The target is the 57A chaperone for long tail fiber formation from Gelderlandvirus. Its binding site combines one face of a helix with a neighboring loop and short strand, and the binder is a nanobody.

Target sequence: MTDKIKQLEATVTVLKARLFDLNEQFAETTNTVQSLSDLVSKIVEKIGLEVVEGQVTFEAILEKIDELTATPDDE

Starting nanobody: QVQLQESGGGLVQPGGSLRLSCAASGLISPGDFLSWYRQAPGKERELVATTLVGSGITQYADSVKGRFTISRDNAKNTVSLQMNSLKPEDTAVYYCNLRGLLGGSLSLYWGQGTQVTVSS

Co-folded model of the target and the binder:
């Protein structure tokens, strides 16, 4: 009985430590995603691509860049 | 489609407090960020505070840490910015923003902005 209680208490301690680690990693990943999404929104503004109904595909961004960098004779 | 409407801006003395609110209409994804940006005259728009919808994880610009608090009310679909210990350099138009990356697309919505003026 006492050994089961000690083992459960040890397990809870390990789970709390893992939860703190996962939350820290999640916060770091979230910061990166926030920064990348902000960068993508700035790119959309700089290339003059209109956001239709609050959406723009990555493909549309790349196509706009191709259009802006094409020479007059490109096919 | 999402629409964002800010409220709560105004004139306040240095050291004062103000609470901004942003009402969102439409579907918001747990992977989206609800954010406050600000733009002062002659400056570029800057991120002030952001929260991830699903988890509520928050991030703040260094210039506002400890003074501003972003919070969200899921039931009312609103995000708020509590601004304490206001300084003249906090004077700007504050914008609500929704931003997300979803399956190869950017979702991007802005509110119209609300003016905050900190002056004696």
């Amino acid at each position: 009985m006492t050994d089961k209680i000690k083992q459960l208490e040890a397990t809870v301690t390990v789970l709390k430590a893992r939860l703190f680690d996962l939350n820290e990693q999640f916060a770091e990943t979230t910061n990166t995603v926030q920064s990348l999404s902000d960068l993508v929104s700035k790119i959309v503004e700089k290339i003059g691509l209109e956001v239709v109904e609050g959406q723009v595909t990555f493909e549309a961004i790349l196509e706009k860049i191709d259009e802006l960098t094409a020479t007059p004779d490109d096919e | 489609q999402v629409q964002l409407q800010e409220s709560g801006g105004g004139l306040v003395q240095p050291g004062g407090s103000l609470r901004l609110s942003c009402a969102a209409s439409g579907l918001i994804s747990p992977g989206d960020f609800l954010s406050w940006y600000r733009q002062a005259p002659g400056k570029e728009r800057e991120l002030v505070a952001t929260t991830l919808v699903g988890s509520g994880i928050t991030q703040y610009a260094d210039s506002v840490k400890g003074r501003f608090t972003i919070s969200r009310d899921n039931a009312k679909n609103t995000v708020s910015l509590q601004m304490n210990s206001l300084k003249p350099e906090d004077t700007a138009v504050y914008y609500c923003n929704l931003r997300g990356l979803l399956g190869g697309s950017l979702s991007l919505y802005w509110g119209q902005g609300t003016q905050v003026t900190v002056s004696s």

All structures here are predicted, and all outcomes are computed from their interfaces rather than measured. Residues are numbered sequentially, not by an antibody scheme.

Initially, the nanobody's CDR1 and CDR2 loops cover the target helix from Phe26 to Gln34. CDR3 lies farther along it and pairs with the target backbone at Gly54, Val56 and Phe58. Each variant is made from, and compared with, the best design so far, called the reference.

## Variant 1: p.Leu108Phe

In CDR3, Leu108 rests against target Ser41 and shares a backbone hydrogen bond with target Gly54. With phenylalanine here, predicted affinity falls sharply, and the starting design remains the reference. The variant cannot be placed reliably on the target, so its contacts are unknown. A rigid ring may be too bulky beside the paired backbones.

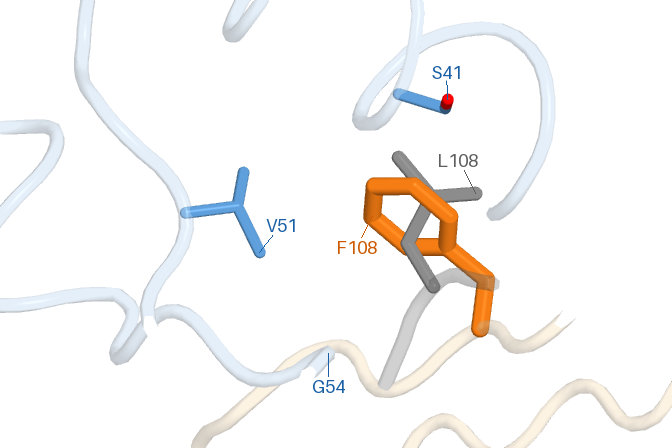
The p.Leu108Phe change, with the old side chain gray, the new one orange, and target Ser41, Val51 and Gly54 blue. Dashes in these pictures mark polar contacts in a single prediction; the discussion ignores those that don't recur across predictions.

## Variant 2: p.Ile57Trp + p.Ser105Thr

Ile57 in CDR2 contacts target Phe26 and Ala27, while Ser105 in CDR3 only grazes the target strand. The modelled interface improves, and both changes enter the reference.

Trp57 spans target Ala27, Thr30, Asn31 and Gln34, hydrogen-bonding to Asn31 in place of binder Gln59. Thr105 settles against target Gln55. Broader coverage of helix and strand probably helps, although the contributions cannot be separated.

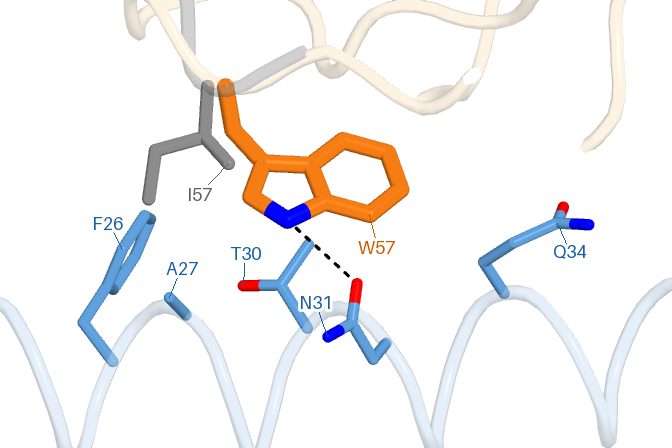
The p.Ile57Trp change beside target Phe26, Ala27, Thr30, Asn31 and Gln34.

## Variant 3: p.Thr50Tyr

Thr50 in CDR2 lies against target Gln34. Replacing it with tyrosine is predicted to be neutral, so threonine stays. Tyr50 additionally reaches target Thr30 and hydrogen-bonds to target Asn31, but binder Trp57 trades its packing against target Asn31 and Gln34 for Phe26. The aromatic residues may be competing for one surface.

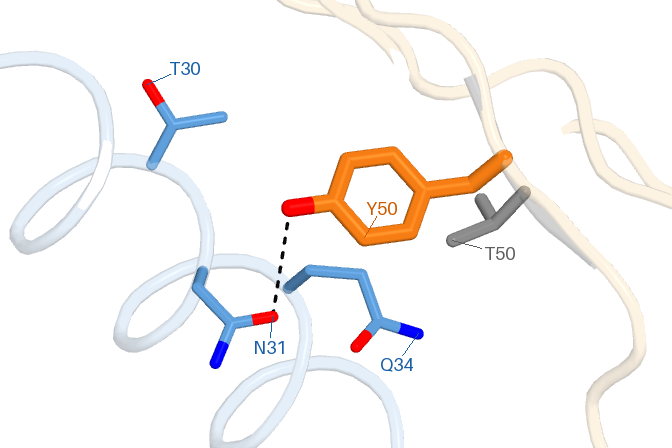
The p.Thr50Tyr change with target Thr30, Asn31 and Gln34.

## Variant 4: p.Arg99Asn + p.Leu106Pro

In CDR3, Arg99 hydrogen-bonds to target Gln34 and Ser37 and touches Asp38, while Leu106 contacts target Val40, Ser41 and Val56. Predicted affinity is essentially unchanged, and neither change is kept.

Asn99 bonds to the backbone of target Ser37. Pro106 retains backbone pairing with target Val56 but loses the leucine's packing. Binder Leu101 shifts onto target Val40 and Ser41, which may compensate.

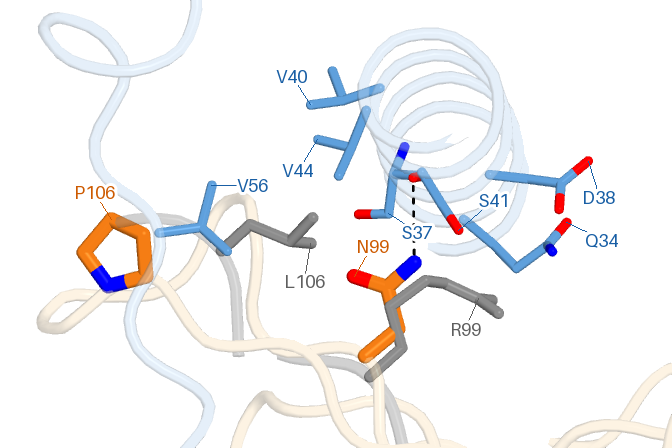
The p.Arg99Asn + p.Leu106Pro changes among target Gln34, Ser37, Asp38, Val40, Ser41 and Val56.

## Variant 5: p.Gln59Lys

Gln59 in CDR2 hydrogen-bonds to target Gln34. The lysine variant is a better predicted binder and becomes the reference. Lys59 bonds to both Asn31 and Gln34 of the target, plausibly because its long, flexible chain places a donor between their amide oxygens. Elsewhere, binder Arg99 gains a salt bridge to target Asp38.

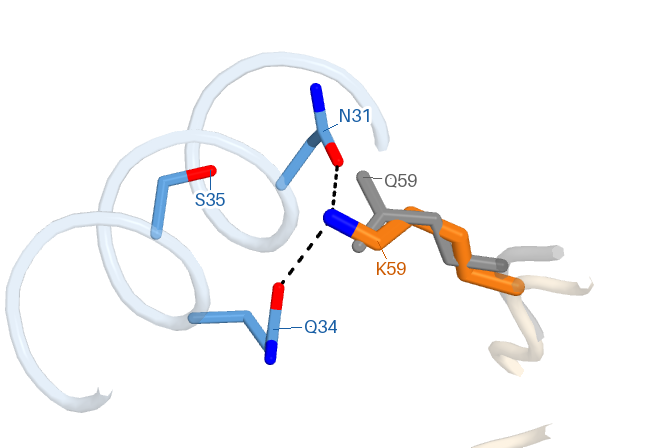
The p.Gln59Lys change near target Asn31, Gln34 and Ser35.

## Variant 6: p.Arg99Gln + p.Leu108Gln

Binder Arg99 now engages target Ser37 and Asp38, while binder Leu108 offers only its backbone bond to target Gly54. Predicted affinity rises, and both glutamines are carried forward.

Gln99 gives up the salt bridge but bonds to the side chain and backbone of target Ser37. Gln108 keeps the backbone pairing and adds a hydrogen bond to target Ser41, while binder Leu101 gains target Leu36 and Val40. Neutral amides appear to suit these serines, though neither change is tested alone.

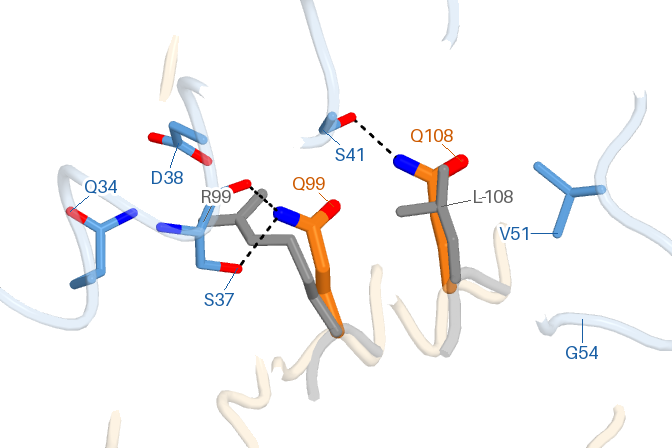
The p.Arg99Gln + p.Leu108Gln changes with target Gln34, Ser37, Asp38, Ser41 and Gly54.

## Variant 7: p.Ser107Thr

Ser107 in CDR3 makes only glancing contact with target Gly54 and Gln55. Threonine is predicted to be beneficial and joins the reference. Its own contact is just as faint, but binder Gln99 now packs against target Ser37, and binder Tyr109 against target Glu53. The effect may be indirect, since β-branched residues favor the extended conformation used in strand pairing.

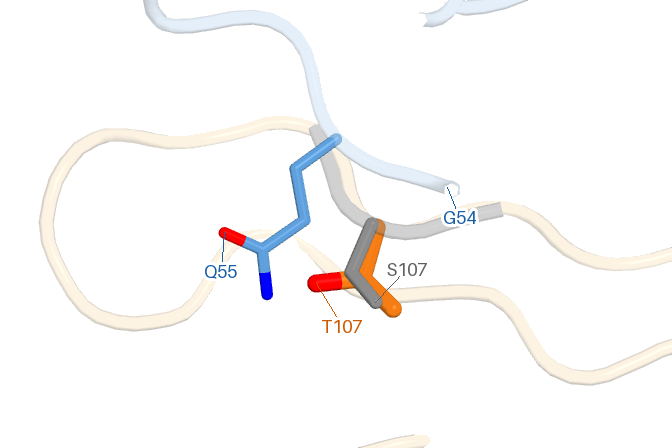
The p.Ser107Thr change beside target Gly54 and Gln55.

## Variant 8: p.Trp57Tyr + p.Thr105Gln

Binder Trp57 covers target Ala27, Thr30 and Asn31, and binder Thr105 lies along target Gln55, Val56 and Thr57. The variant is about equal by the score, so the reference stands. Tyr57 covers the same helical patch, and Gln105 loses only target Val56. Either large aromatic side chain seems adequate at binder position 57.

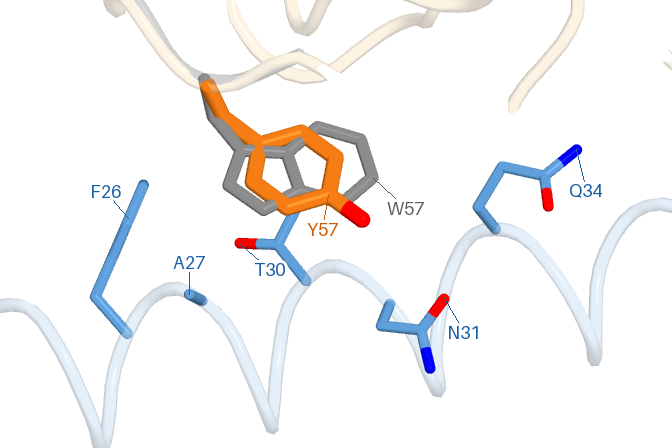
The p.Trp57Tyr change with target Phe26, Ala27, Thr30, Asn31 and Gln34.

## Variant 9: p.Ser55Thr + p.Leu106Met

Ser55 in CDR2 touches target Phe26, and Leu106 in CDR3 sits against target Val40, Ser41 and Val44. The modelled interface deteriorates, and the pair is discarded.

Both new residues keep their predecessors' partners, so direct contacts do not explain the result. Losses elsewhere may matter, including the bond from binder Gln99 to the side chain of target Asp38 and the contact of binder Leu101 with target Leu36.

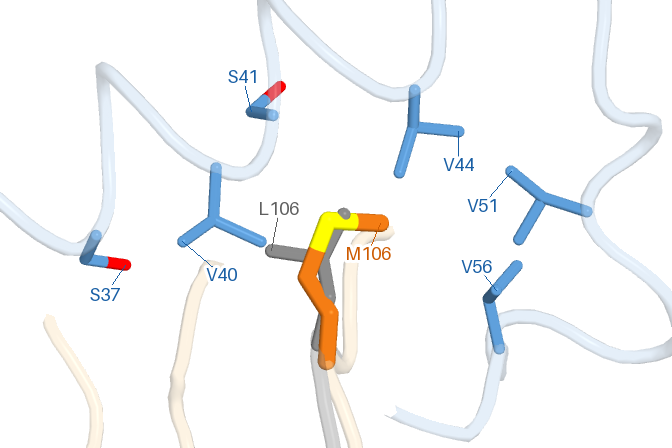
The p.Leu106Met change among target Val40, Ser41, Val44 and Val56.

## Variant 10: p.Phe33Leu

Phe33 in CDR1 lies across target Thr30, Val33 and Gln34. The leucine variant is a much poorer predicted binder, and phenylalanine is retained. Leu33 reaches only target Gln34. Hydrophobic character alone appears insufficient here, where the broad ring bridges adjacent turns of the helix.

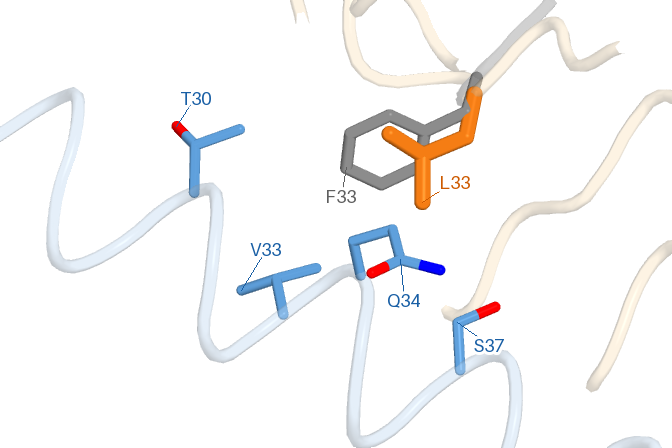
The p.Phe33Leu change facing target Thr30, Val33, Gln34 and Ser37.

## Variant 11: p.Thr107Asn

Binder Thr107 scarcely meets target Gly54 and Gln55. With asparagine, predicted affinity falls, leaving the reference unchanged. Asn107 gains a hydrogen bond to target Gln55, yet the packing that binder Gln99 and Tyr109 acquired with threonine disappears. This suggests that shaping the loop matters more here than bonding directly.

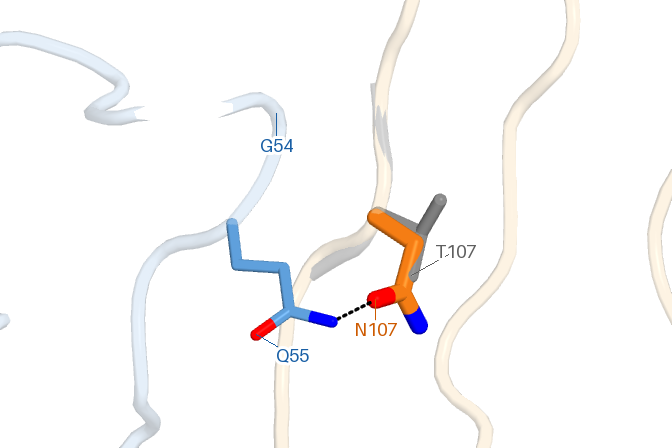
The p.Thr107Asn change next to target Gly54 and Gln55.

## Variant 12: p.Leu101Gln + p.Leu106Phe

In CDR3, Leu101 nestles among target Leu36, Ser37, Val40 and Phe58, and Leu106 meets target Val40, Ser41 and Val44. The combination is inferior by the score and is not adopted.

Gln101 hydrogen-bonds to target Ser37 but loses the nonpolar contacts, while Phe106 exchanges target Val44 for Val56. Uncovering the hydrophobic patch is a plausible cause, although the phenylalanine may also contribute.

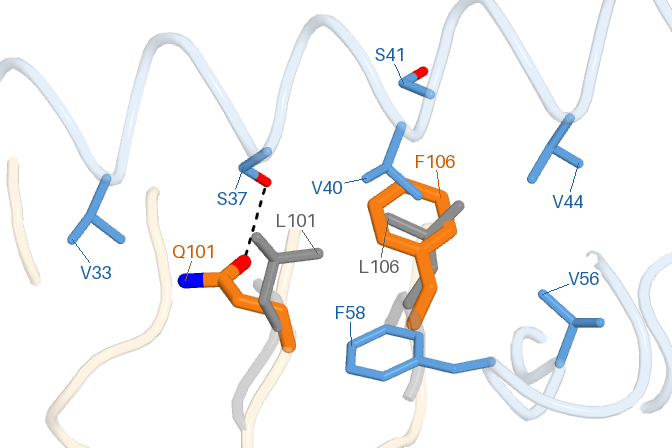
The p.Leu101Gln + p.Leu106Phe changes with target Ser37, Val40, Ser41, Val44, Val56 and Phe58.

## Variant 13: p.Lys59Ile + p.Tyr109Arg

Binder Lys59 bonds to target Asn31 and Gln34. Tyr109 in CDR3 rests on target Glu53 and Gly54 and bonds to the Glu53 backbone. Together the changes are predicted to be strongly deleterious, and both are dropped.

Ile59 touches target Asn31 and Arg109 keeps the tyrosine's packing partners, but the hydrogen bonds at both positions vanish. No salt bridge to target Glu53 appears. The lost polar contacts probably underlie the decline.

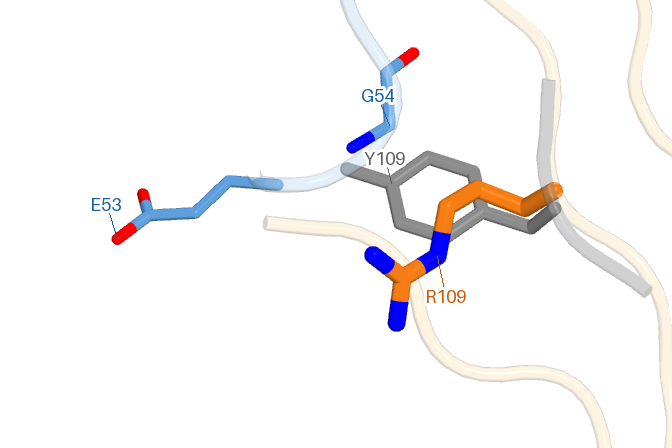
The p.Tyr109Arg change beside target Glu53 and Gly54.

## Variant 14: p.Trp57Ser

Binder Trp57 packs against target Ala27, Thr30 and Asn31. When serine replaces it, predicted affinity falls steeply, so tryptophan stays. Ser57 merely brushes target Thr30, and binder Lys59 loses its bonds to target Asn31 and Gln34. The ring apparently both covers the helix and supports its neighbor's interactions.

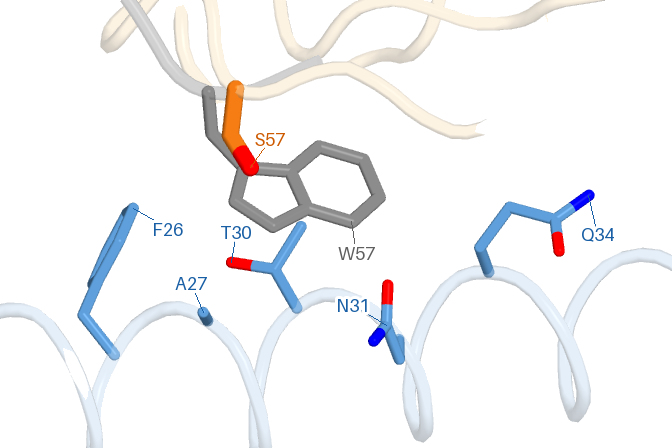
The p.Trp57Ser change near target Phe26, Ala27, Thr30, Asn31 and Gln34.

## Variant 15: p.Thr50Ile

Binder Thr50 contacts target Gln34. With isoleucine the modelled interface deteriorates markedly, and the change is rejected. Ile50 still touches target Gln34, but other contacts are lost, including the hydrogen bond from framework Tyr37 to target Asp38.

Local contacts do not explain so large an effect, and size alone is an unlikely cause because tyrosine is tolerated. Threonine and tyrosine both carry a hydroxyl, which may suit this polar neighborhood.

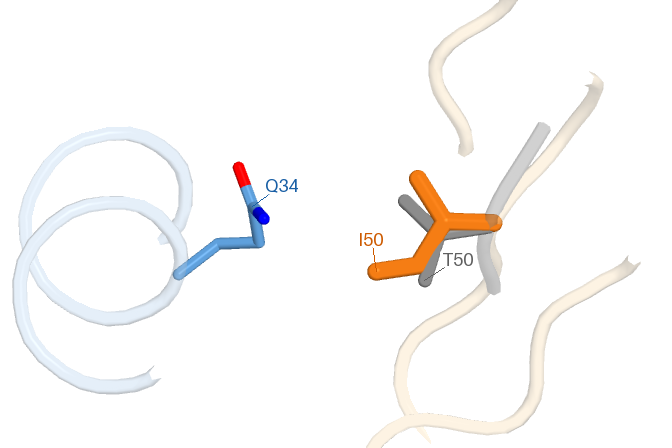
The p.Thr50Ile change with target Gln34.

## Variant 16: p.Thr105Gln + p.Tyr109Phe

Binder Thr105 follows the target strand from Gln55 to Thr57, and binder Tyr109 both packs against and bonds to the target loop. The pair is predicted to be neutral, and the reference is kept.

Gln105 loses target Val56 but hydrogen-bonds to target Gln55. Phe109 still covers target Glu53 and Gly54 without the hydrogen bond. The tyrosine hydroxyl may therefore be dispensable, unless the glutamine offsets its loss.

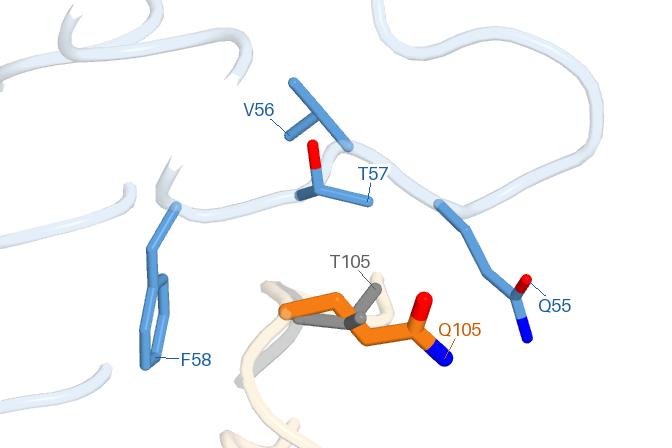
The p.Thr105Gln change along target Gln55, Val56, Thr57 and Phe58.

## Variant 17: p.Phe33Met + p.Gly104Ile

Binder Phe33 spans target Thr30, Val33 and Gln34, while Gly104 in CDR3 pairs with the backbone of target Phe58. This variant is far inferior by the score and is set aside. The prediction yields no dependable arrangement of the complex. Methionine may fail to replace the flat ring, isoleucine may disfavor a backbone shape open to glycine, or both.

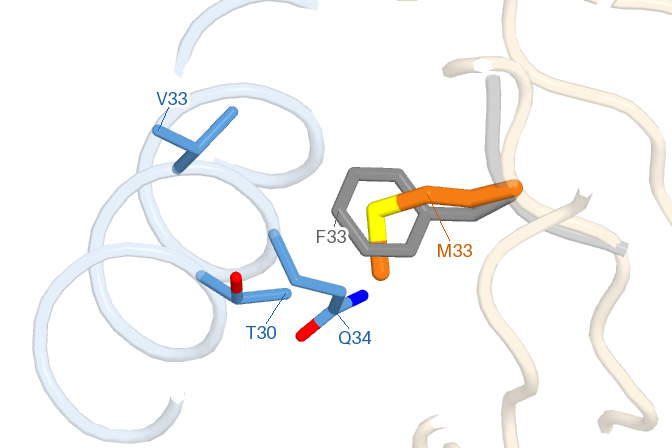
The p.Phe33Met change, with the variant superimposed on the reference pose, beside target Thr30, Val33 and Gln34.

## Variant 18: p.Leu101Arg

Binder Leu101 occupies the patch formed by target Leu36, Ser37, Val40 and Phe58. Arginine makes a poorer predicted binder, so leucine remains. Arg101 finds no stable partner on the target, and binder Gln99 loses its bonds to the side chains of target Ser37 and Asp38. The largely nonpolar patch probably excludes the charge, with binder Leu102 partly filling in against target Ser37 and Phe58.

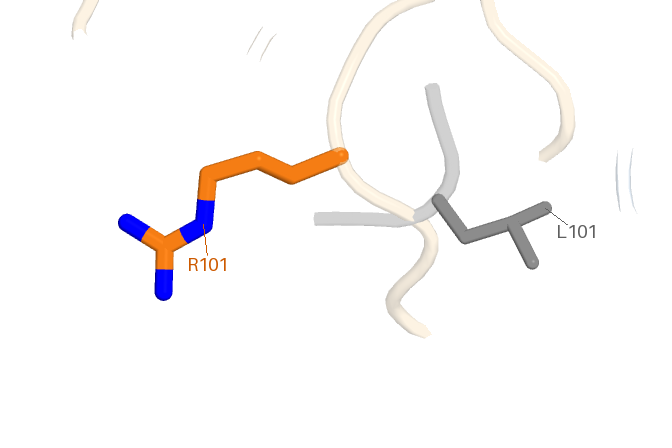
The p.Leu101Arg change, with the reference binder superimposed on the new pose and no target residue near enough to draw.

## What the target asks of a binder

The best design overall is variant 7, which carries p.Ile57Trp + p.Gln59Lys + p.Arg99Gln + p.Ser105Thr + p.Ser107Thr + p.Leu108Gln. It is a far better predicted binder than the starting nanobody, and its interface is modelled with confidence.

Final nanobody: QVQLQESGGGLVQPGGSLRLSCAASGLISPGDFLSWYRQAPGKERELVATTLVGSGWTKYADSVKGRFTISRDNAKNTVSLQMNSLKPEDTAVYYCNLQGLLGGTLTQYWGQGTQVTVSS

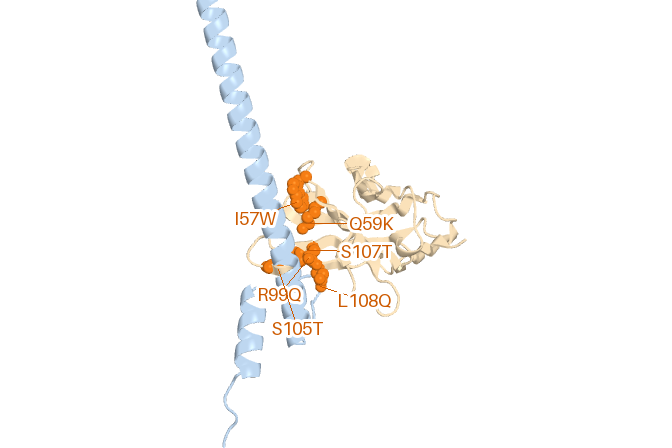
The final complex, with the target pale blue, the binder pale orange, and side chains that differ from the start as orange spheres.

On the target helix from Ala27 to Gln34, the predictions favor broad aromatic side chains with polar neighbors. The binder supplies phenylalanine at 33 and tryptophan, or probably tyrosine, at 57, alongside a lysine donor at 59 and a hydroxyl-bearing residue at 50.

Farther along, they favor leucines at binder positions 101 and 106 against the target's nonpolar Leu36, Val40, Val44 and Phe58. Target Ser37, Asp38 and Ser41 are matched by hydrogen bonds from binder Tyr37 and the jointly introduced Gln99 and Gln108. Binder Gly104, Leu106 and Gln108 maintain the backbone pairing, apparently helped by threonine at 107. Binder positions 105 and 109 tolerate glutamine and phenylalanine together.

The predictions disfavor smaller, nonaromatic residues at binder positions 33 and 57, isoleucine at 50, arginine at 101, asparagine at 107 and phenylalanine at 108. They also caution against counting on an added hydrogen bond when it costs packing elsewhere in the interface.